Q: The target is a cystatin domain-containing protein from Enterococcus, with this sequence: MTEIDGGITIPESPTITDEHKKLVEEARKTLDDSSEAIPFALLGTQVVAGTNYWILCKVNMFGPTQSEKLVTYKINKNLQDEVTLLEATTFEF

The starting minibinder is: NDKFSKKESEKIIKKIFKKYEKAGLSKKQIKQLIYTVKHYLILVGIATEEEIKNFTLLELINLAFEKGDKKQVALLVKVIILAIDFYAGQ

This is the structural model for those sequences.
Amino acid sequence: MTEIDGGITIPESPTITDEHKKLVEEARKTLDDSSEAIPFALLGTQVVAGTNYWILCKVNMFGPTQSEKLVTYKINKNLQDEVTLLEATTFEF
Amino acid sequence: NDKFSKKESEKIIKKIFKKYEKAGLSKKQIKQLIYTVKHYLILVGIATEEEIKNFTLLELINLAFEKGDKKQVALLVKVIILAIDFYAGQ
């Protein structure tokens, strides 16, 4: 088990599973934009009262001008399986 | 032109590796950086897993410059910087 500062665990593989896809879909429900997020790397996890996930996505913006950006979603899944988007960190072009 | 020139790619690669070496990543962190880059290249259709199974970071970047357009390469550069910052700056 390897950690980064702040108690974040580096997963053995950044491979995105169906569970990670569902986490991103659920976390993004509160966003009101015309976009699609394609998760492609699990950067880290953290055991809390539940689990925090940092999932890197390629986000395609669908609108008058199509664009692509990178977003890291920090997502909490608590012990009751409730999913909350804690933070979205966007890397602008 | 939809591709970076050789001179442009060399300049970009130098900047990436300056940041990479300054970060002082552990072996585990380097492995994760490389896997993250691989997943990006597969996602955007530049590579297959079999093709890049044993590629180094430099080989992955060179492949992106060879096969990717400027947008794909620019985004790859951001993926690399993001991952370095995540692992080194945490």

A: All structures and outcomes here are predictions from a model, untested by experiment.

Q: The first mutant combines Val79Tyr and Tyr87Val in binder helix 4. Val79 rests against the target's Phe40 and Leu70, while Tyr87 touches target Ile10 and hydrogen-bonds to the backbone of target Leu43. What happens?

A: The mutant is far less likely to bind, by the model, and has no reliable docked structure. Tyrosine may crowd position 79, and valine cannot make Tyr87's side-chain hydrogen bond, but their effects cannot be separated. The starting design stays.

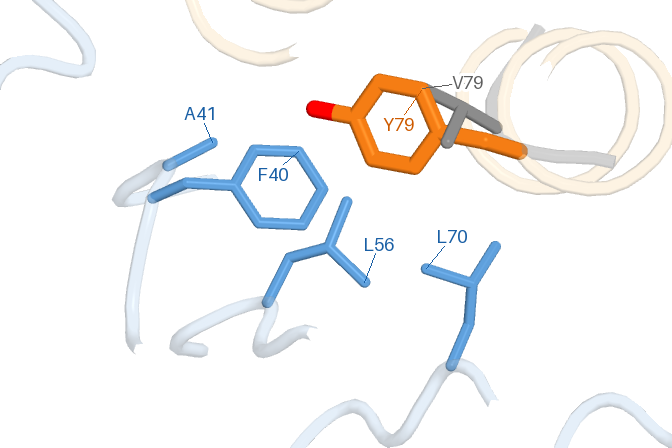
Val79Tyr, with the old side chain gray, the new one orange, and target Phe40, Ala41, Leu56 and Leu70 blue. Each close-up shows one of several predicted models, with close polar atoms joined by dashes; the text counts only contacts that most of the models share.

Q: Leu82, also in binder helix 4, contacts the target's Leu56 and Phe91. What does Leu82Thr do?

A: The modelled interaction gets stronger, making this the best design so far. Thr82 touches target Leu70 instead, binder Lys78 and Ile81 reach target Phe91, and binder Leu75 trades target Leu70 for Lys69. The smaller side chain may let the helix settle differently against the target's strands.

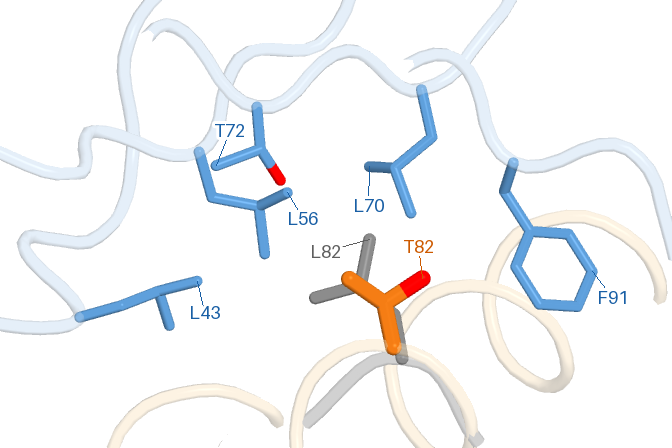
Leu82Thr among target Leu56, Leu70 and Phe91.

Q: Further along that helix, Phe86 nestles among the target's Ile8, Leu43, Gly44 and Trp54. How does Phe86Tyr fare?

A: By the model, binding becomes much less likely, and the mutation is dropped. No dependable pose emerges. Since only a hydroxyl is added, this largely nonpolar site probably lacks room or a hydrogen-bond partner for it.

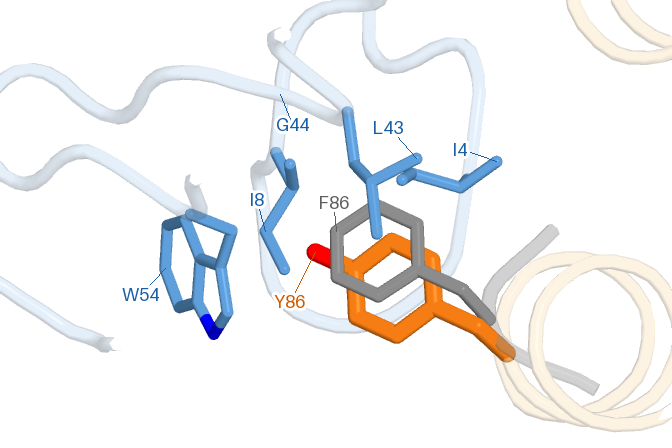
Phe86Tyr with target Ile8, Leu43, Gly44 and Trp54.

Q: What about Phe86Asn at that site, together with Leu75Tyr in the same helix, where leucine touches the target's Lys58 and Lys69?

A: This pair is far less likely to bind, by the model, which cannot place it with confidence. Swapping a hydrophobic ring for a small polar amide plausibly hurts, though Tyr75 may contribute. Neither is kept.

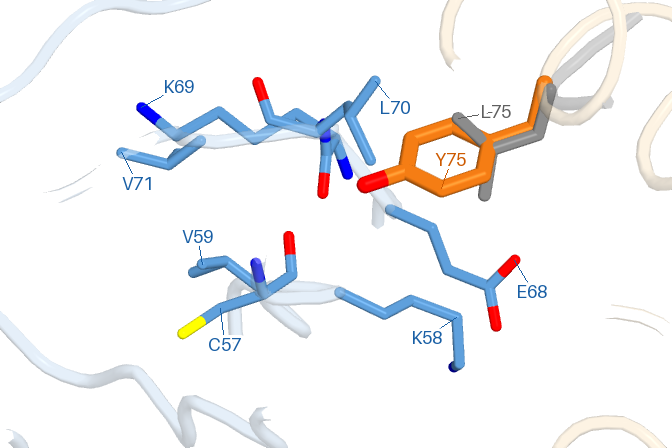
Leu75Tyr near target Lys58, Glu68, Lys69 and Leu70.

Q: Another mutant changes that leucine through Leu75Trp and adds Tyr35Leu in binder helix 2, where tyrosine lies against target Pro14. What is the result?

A: The modelled interaction weakens, so both are set aside. Leu35 still touches Pro14, Trp75 adds target Glu68 and Leu70, and binder Lys71 forms a salt bridge with Glu68. However, binder Val44 loses target Lys58, and binder Phe86 loses target Ile8. Accommodating the bulky tryptophan may disturb packing elsewhere.

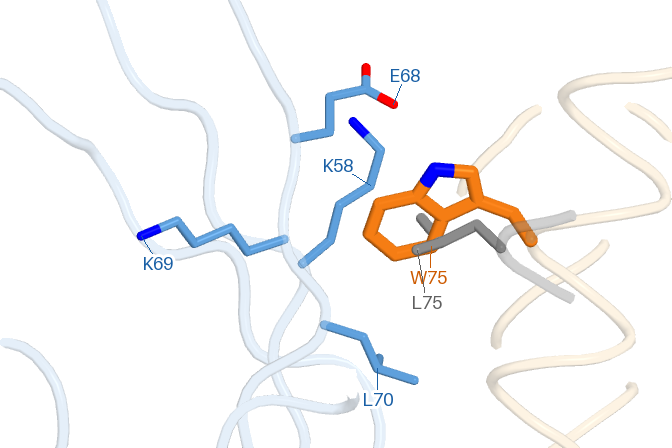
Leu75Trp beside target Lys58, Glu68, Lys69 and Leu70.

Q: And Tyr35Asp alone, at that position facing target Pro14?

A: It is more likely to bind, by the model, and joins Thr82 in the best design so far. Asp35 keeps the Pro14 contact, while binder Gln32 gains a hydrogen bond to the backbone of target Glu12. The ring appears dispensable, and a shorter side chain may help the helix approach this loop.

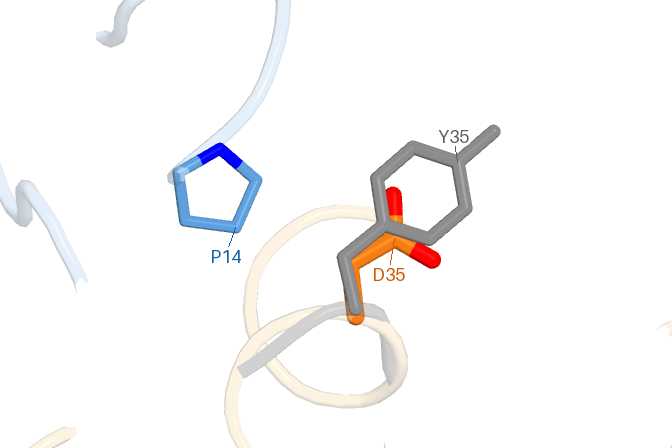
Tyr35Asp next to target Pro14.

Q: Binder Leu75 now touches the target's Lys58, Lys69 and Leu70, and binder Thr82 also meets Leu70. What follows from Leu75Glu with Thr82Val?

A: The result is a weaker modelled interaction, and neither carries forward. Glu75 forms a salt bridge with target Lys58 but sits near target Glu68, whose negative charge may offset the benefit. Val82 switches to target Leu56 and Phe91, the partners leucine had, and binder Leu43 loses target Ile38. Either mutation could be responsible.

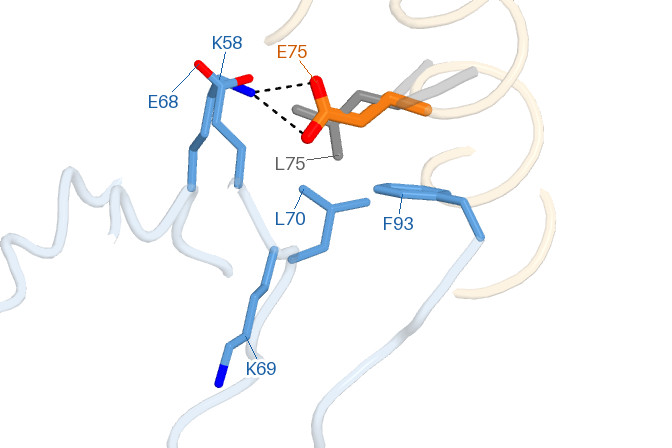
Leu75Glu with target Lys58, Glu68, Leu70 and Phe93.

Q: Tyr40 in binder helix 2 leans on target Phe40, and Val77 in helix 4 on target Phe93. How about Tyr40Pro plus Val77Glu?

A: The model makes binding far less likely and finds no trustworthy arrangement, so both are discarded. Proline tends to disrupt helices, and glutamate puts a charge at a hydrophobic contact. Either could account for the loss.

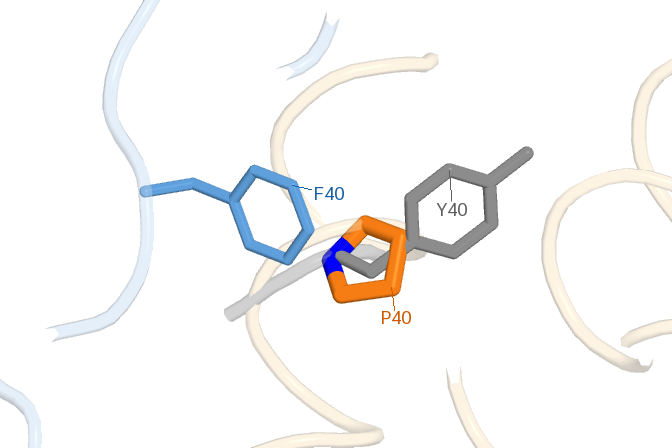
Tyr40Pro opposite target Phe40.

Q: Gln32 in binder helix 2 touches target Ile10 and Ser13 and hydrogen-bonds to the target backbone at Pro11 and Glu12. Ile81 in helix 4 only grazes target Phe93. What do Gln32Met and Ile81Tyr do?

A: Together they strengthen the modelled interaction, and both enter the best design so far. Met32 gives up the hydrogen bonds but lies along target Ile10, Pro11, Ser13 and Pro14. Tyr81 meets target Phe91 and Phe93, and binder Lys28 gains a salt bridge to target Glu12. Flexible, nonpolar methionine plausibly suits the prolines, and tyrosine the aromatic rings, but neither can be credited alone.

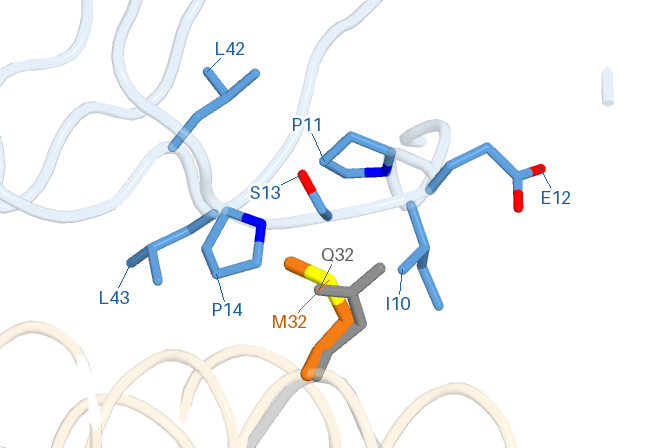
Gln32Met along target Ile10, Pro11, Glu12, Ser13 and Pro14.

Q: Thr36 in binder helix 2 sits against target Ala41, and binder Leu75 against target Lys58 and Lys69. What of Thr36Asp with Leu75Val?

A: This mutant is less likely to bind, by the model, and is not kept. Both new residues only skim the target, and binder Tyr87 loses its packing and hydrogen bond with target Leu43. Aspartate may be poorly suited to the nonpolar patch, while valine may be too short to reach the lysines.

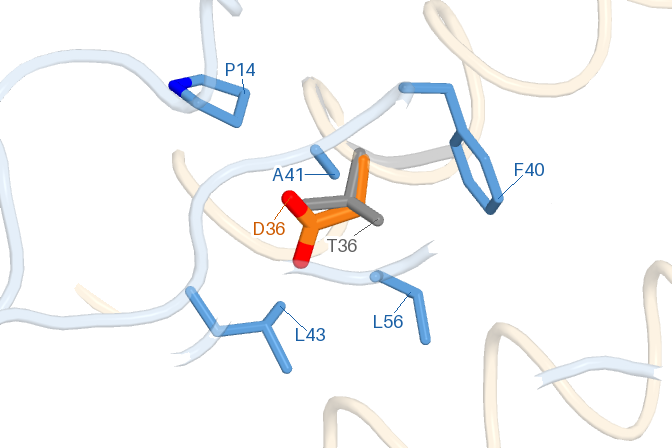
Thr36Asp near target Pro14, Phe40, Ala41 and Leu43.

Q: The binder's own Leu43, in helix 2, contacts target Ile38, Phe40 and Lys58. Its Lys78, in helix 4, lies against target Phe91 and Phe93. How does Leu43Val with Lys78Ile compare?

A: The modelled interaction gets weaker, so the old residues stay. Val43 no longer reaches target Lys58. Ile78 adds target Leu70, but binder Val77 and Tyr81 lose target Phe93. Side chains that branch close to the backbone may fit these helical positions less well.

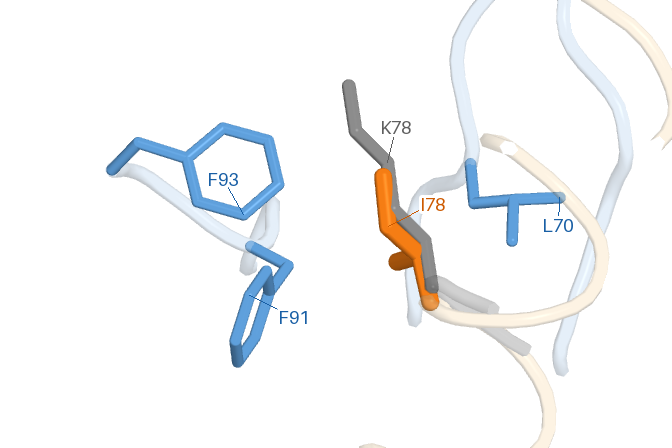
Lys78Ile among target Leu70, Phe91 and Phe93.

Q: Phe55 lies in a binder loop, with no consistent target contact. Does Phe55Tyr matter?

A: The mutant is about as likely to bind, by the model, and Phe55 stays. Tyrosine makes no lasting contact either, which probably explains the indifference.

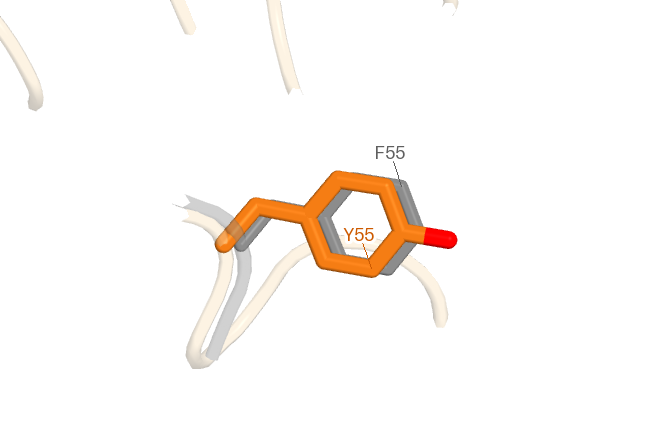
Phe55Tyr, with no target residue near enough to show.

Q: What about Lys78Arg with Phe86Ser, changing the binder's lysine beside target Phe91 and Phe93, and its ring against target Ile8, Leu43, Gly44 and Trp54?

A: The modelled interaction becomes far weaker, and the pair is dropped. Ser86 retains only target Leu43, Arg78 retains only target Phe93, and binder Tyr81 loses both phenylalanines. Serine probably leaves the hydrophobic site underfilled, although arginine may share the blame.

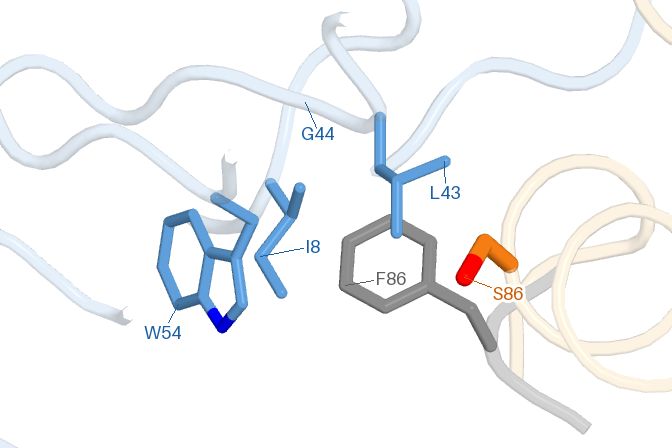
Phe86Ser with target Ile8, Leu43, Gly44 and Trp54.

Q: Gln90, at the binder's C-terminus, has no stable contact with the target. What does Gln90Asp change?

A: The modelled interaction is essentially unchanged, and Gln90 remains. Aspartate also finds no regular partner, so its charge likely has little to act on.

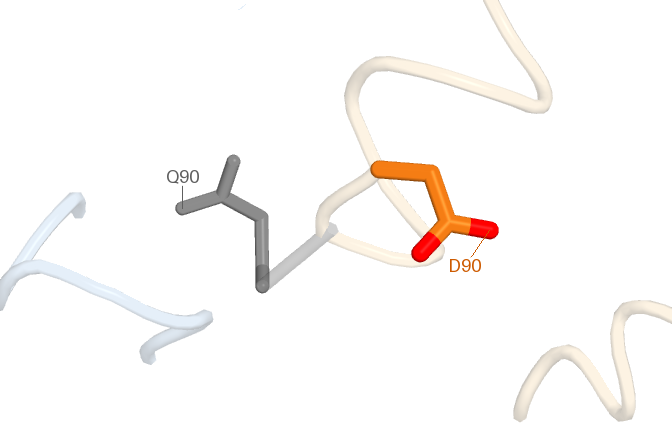
Gln90Asp, with no target residue close enough to draw.

Q: And Lys71Ala, in binder helix 4, where lysine makes no persistent target contact?

A: Binding is about equally likely, by the model, so it is not adopted. Ala71 also stays out of the interface, suggesting this side chain contributes little. Binder Gln90 picks up target Ile4 without evident benefit.

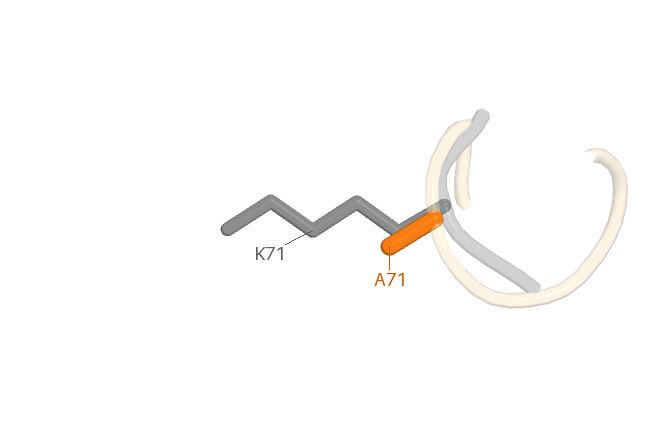
Lys71Ala, with no target residue in range.

Q: In binder helix 2, Thr36 touches target Ala41 and Tyr40 touches target Phe40. How do Thr36Ile and Tyr40Trp fare together?

A: The modelled interaction holds roughly level, and neither is retained. Ile36 adds target Pro14 and Leu43, and Trp40 keeps target Phe40, but binder His39 loses target Thr15 and Phe40. Gains and losses may cancel.

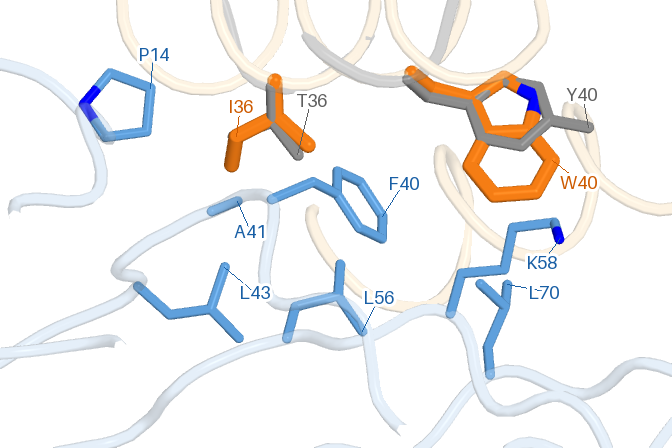
Thr36Ile and Tyr40Trp with target Pro14, Phe40, Ala41 and Leu43.

Q: Binder Leu43 meets target Ile38, Phe40 and Lys58, while binder Leu75 meets target Lys58 and Lys69. What about Leu43Met with Leu75Met?

A: By the model, the likelihood of binding hardly moves, and the leucines stay. Met43 keeps the same partners, while Met75 exchanges target Lys58 for Glu68. Methionine's similar size and nonpolar character probably make it an adequate substitute.

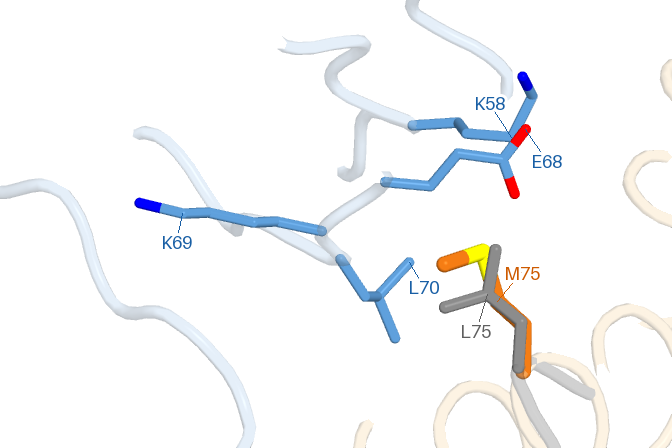
Leu75Met beside target Lys58, Glu68, Lys69 and Leu70.

Q: What does Tyr40Arg do, replacing the binder ring that rests on target Phe40?

A: It makes binding much less likely, by the model, and is not kept. Arg40 still touches Phe40 but brings its positive charge near target Lys58. Repulsion may shift helix 2, since binder Lys28, Thr36 and His39 lose their respective links to target Glu12, Ala41 and Thr15.

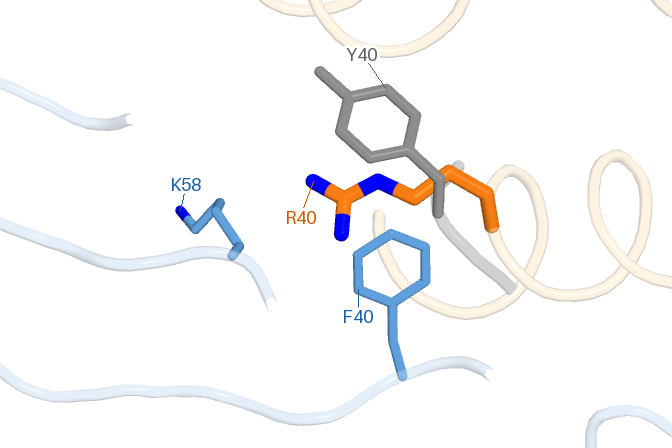
Tyr40Arg near target Phe40 and Lys58.

Q: Which design is best overall?

A: The one carrying Gln32Met, Tyr35Asp, Ile81Tyr and Leu82Thr. By the model, it is far more likely to bind than the starting design, and its interface is confidently predicted. Its sequence is: NDKFSKKESEKIIKKIFKKYEKAGLSKKQIKMLIDTVKHYLILVGIATEEEIKNFTLLELINLAFEKGDKKQVALLVKVIYTAIDFYAGQ

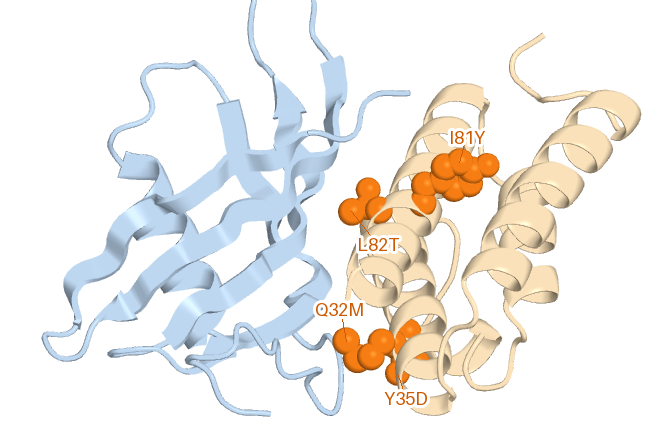
The whole final complex, with the target pale blue, the binder pale orange and the side chains that differ from the start as orange spheres.

Q: What does this target want from a binder?

A: The predictions favor two helices laid over its strands and neighboring loops, mostly through nonpolar contacts. In helix 4, they favor phenylalanine at 86 against target Ile8, Leu43, Gly44 and Trp54, and a small threonine at 82. Support from paired mutations is less direct, but points to Tyr87 for its hydrogen bond to the target backbone, Lys78 and Tyr81 against target Phe91 and Phe93, and leucine or methionine at 75.

In helix 2, they favor a short aspartate at 35 and an aromatic ring at 40. Paired mutations also suggest methionine at 32 along the target's Ile10 to Pro14 loop, an uncharged residue at 36, and leucine or methionine at 43.

The predictions argue most clearly against an added hydroxyl at binder position 86 and a positive charge at 40, near target Lys58. Small polar residues at 86 and proline at 40 also look unfavorable, though they appear only alongside other mutations.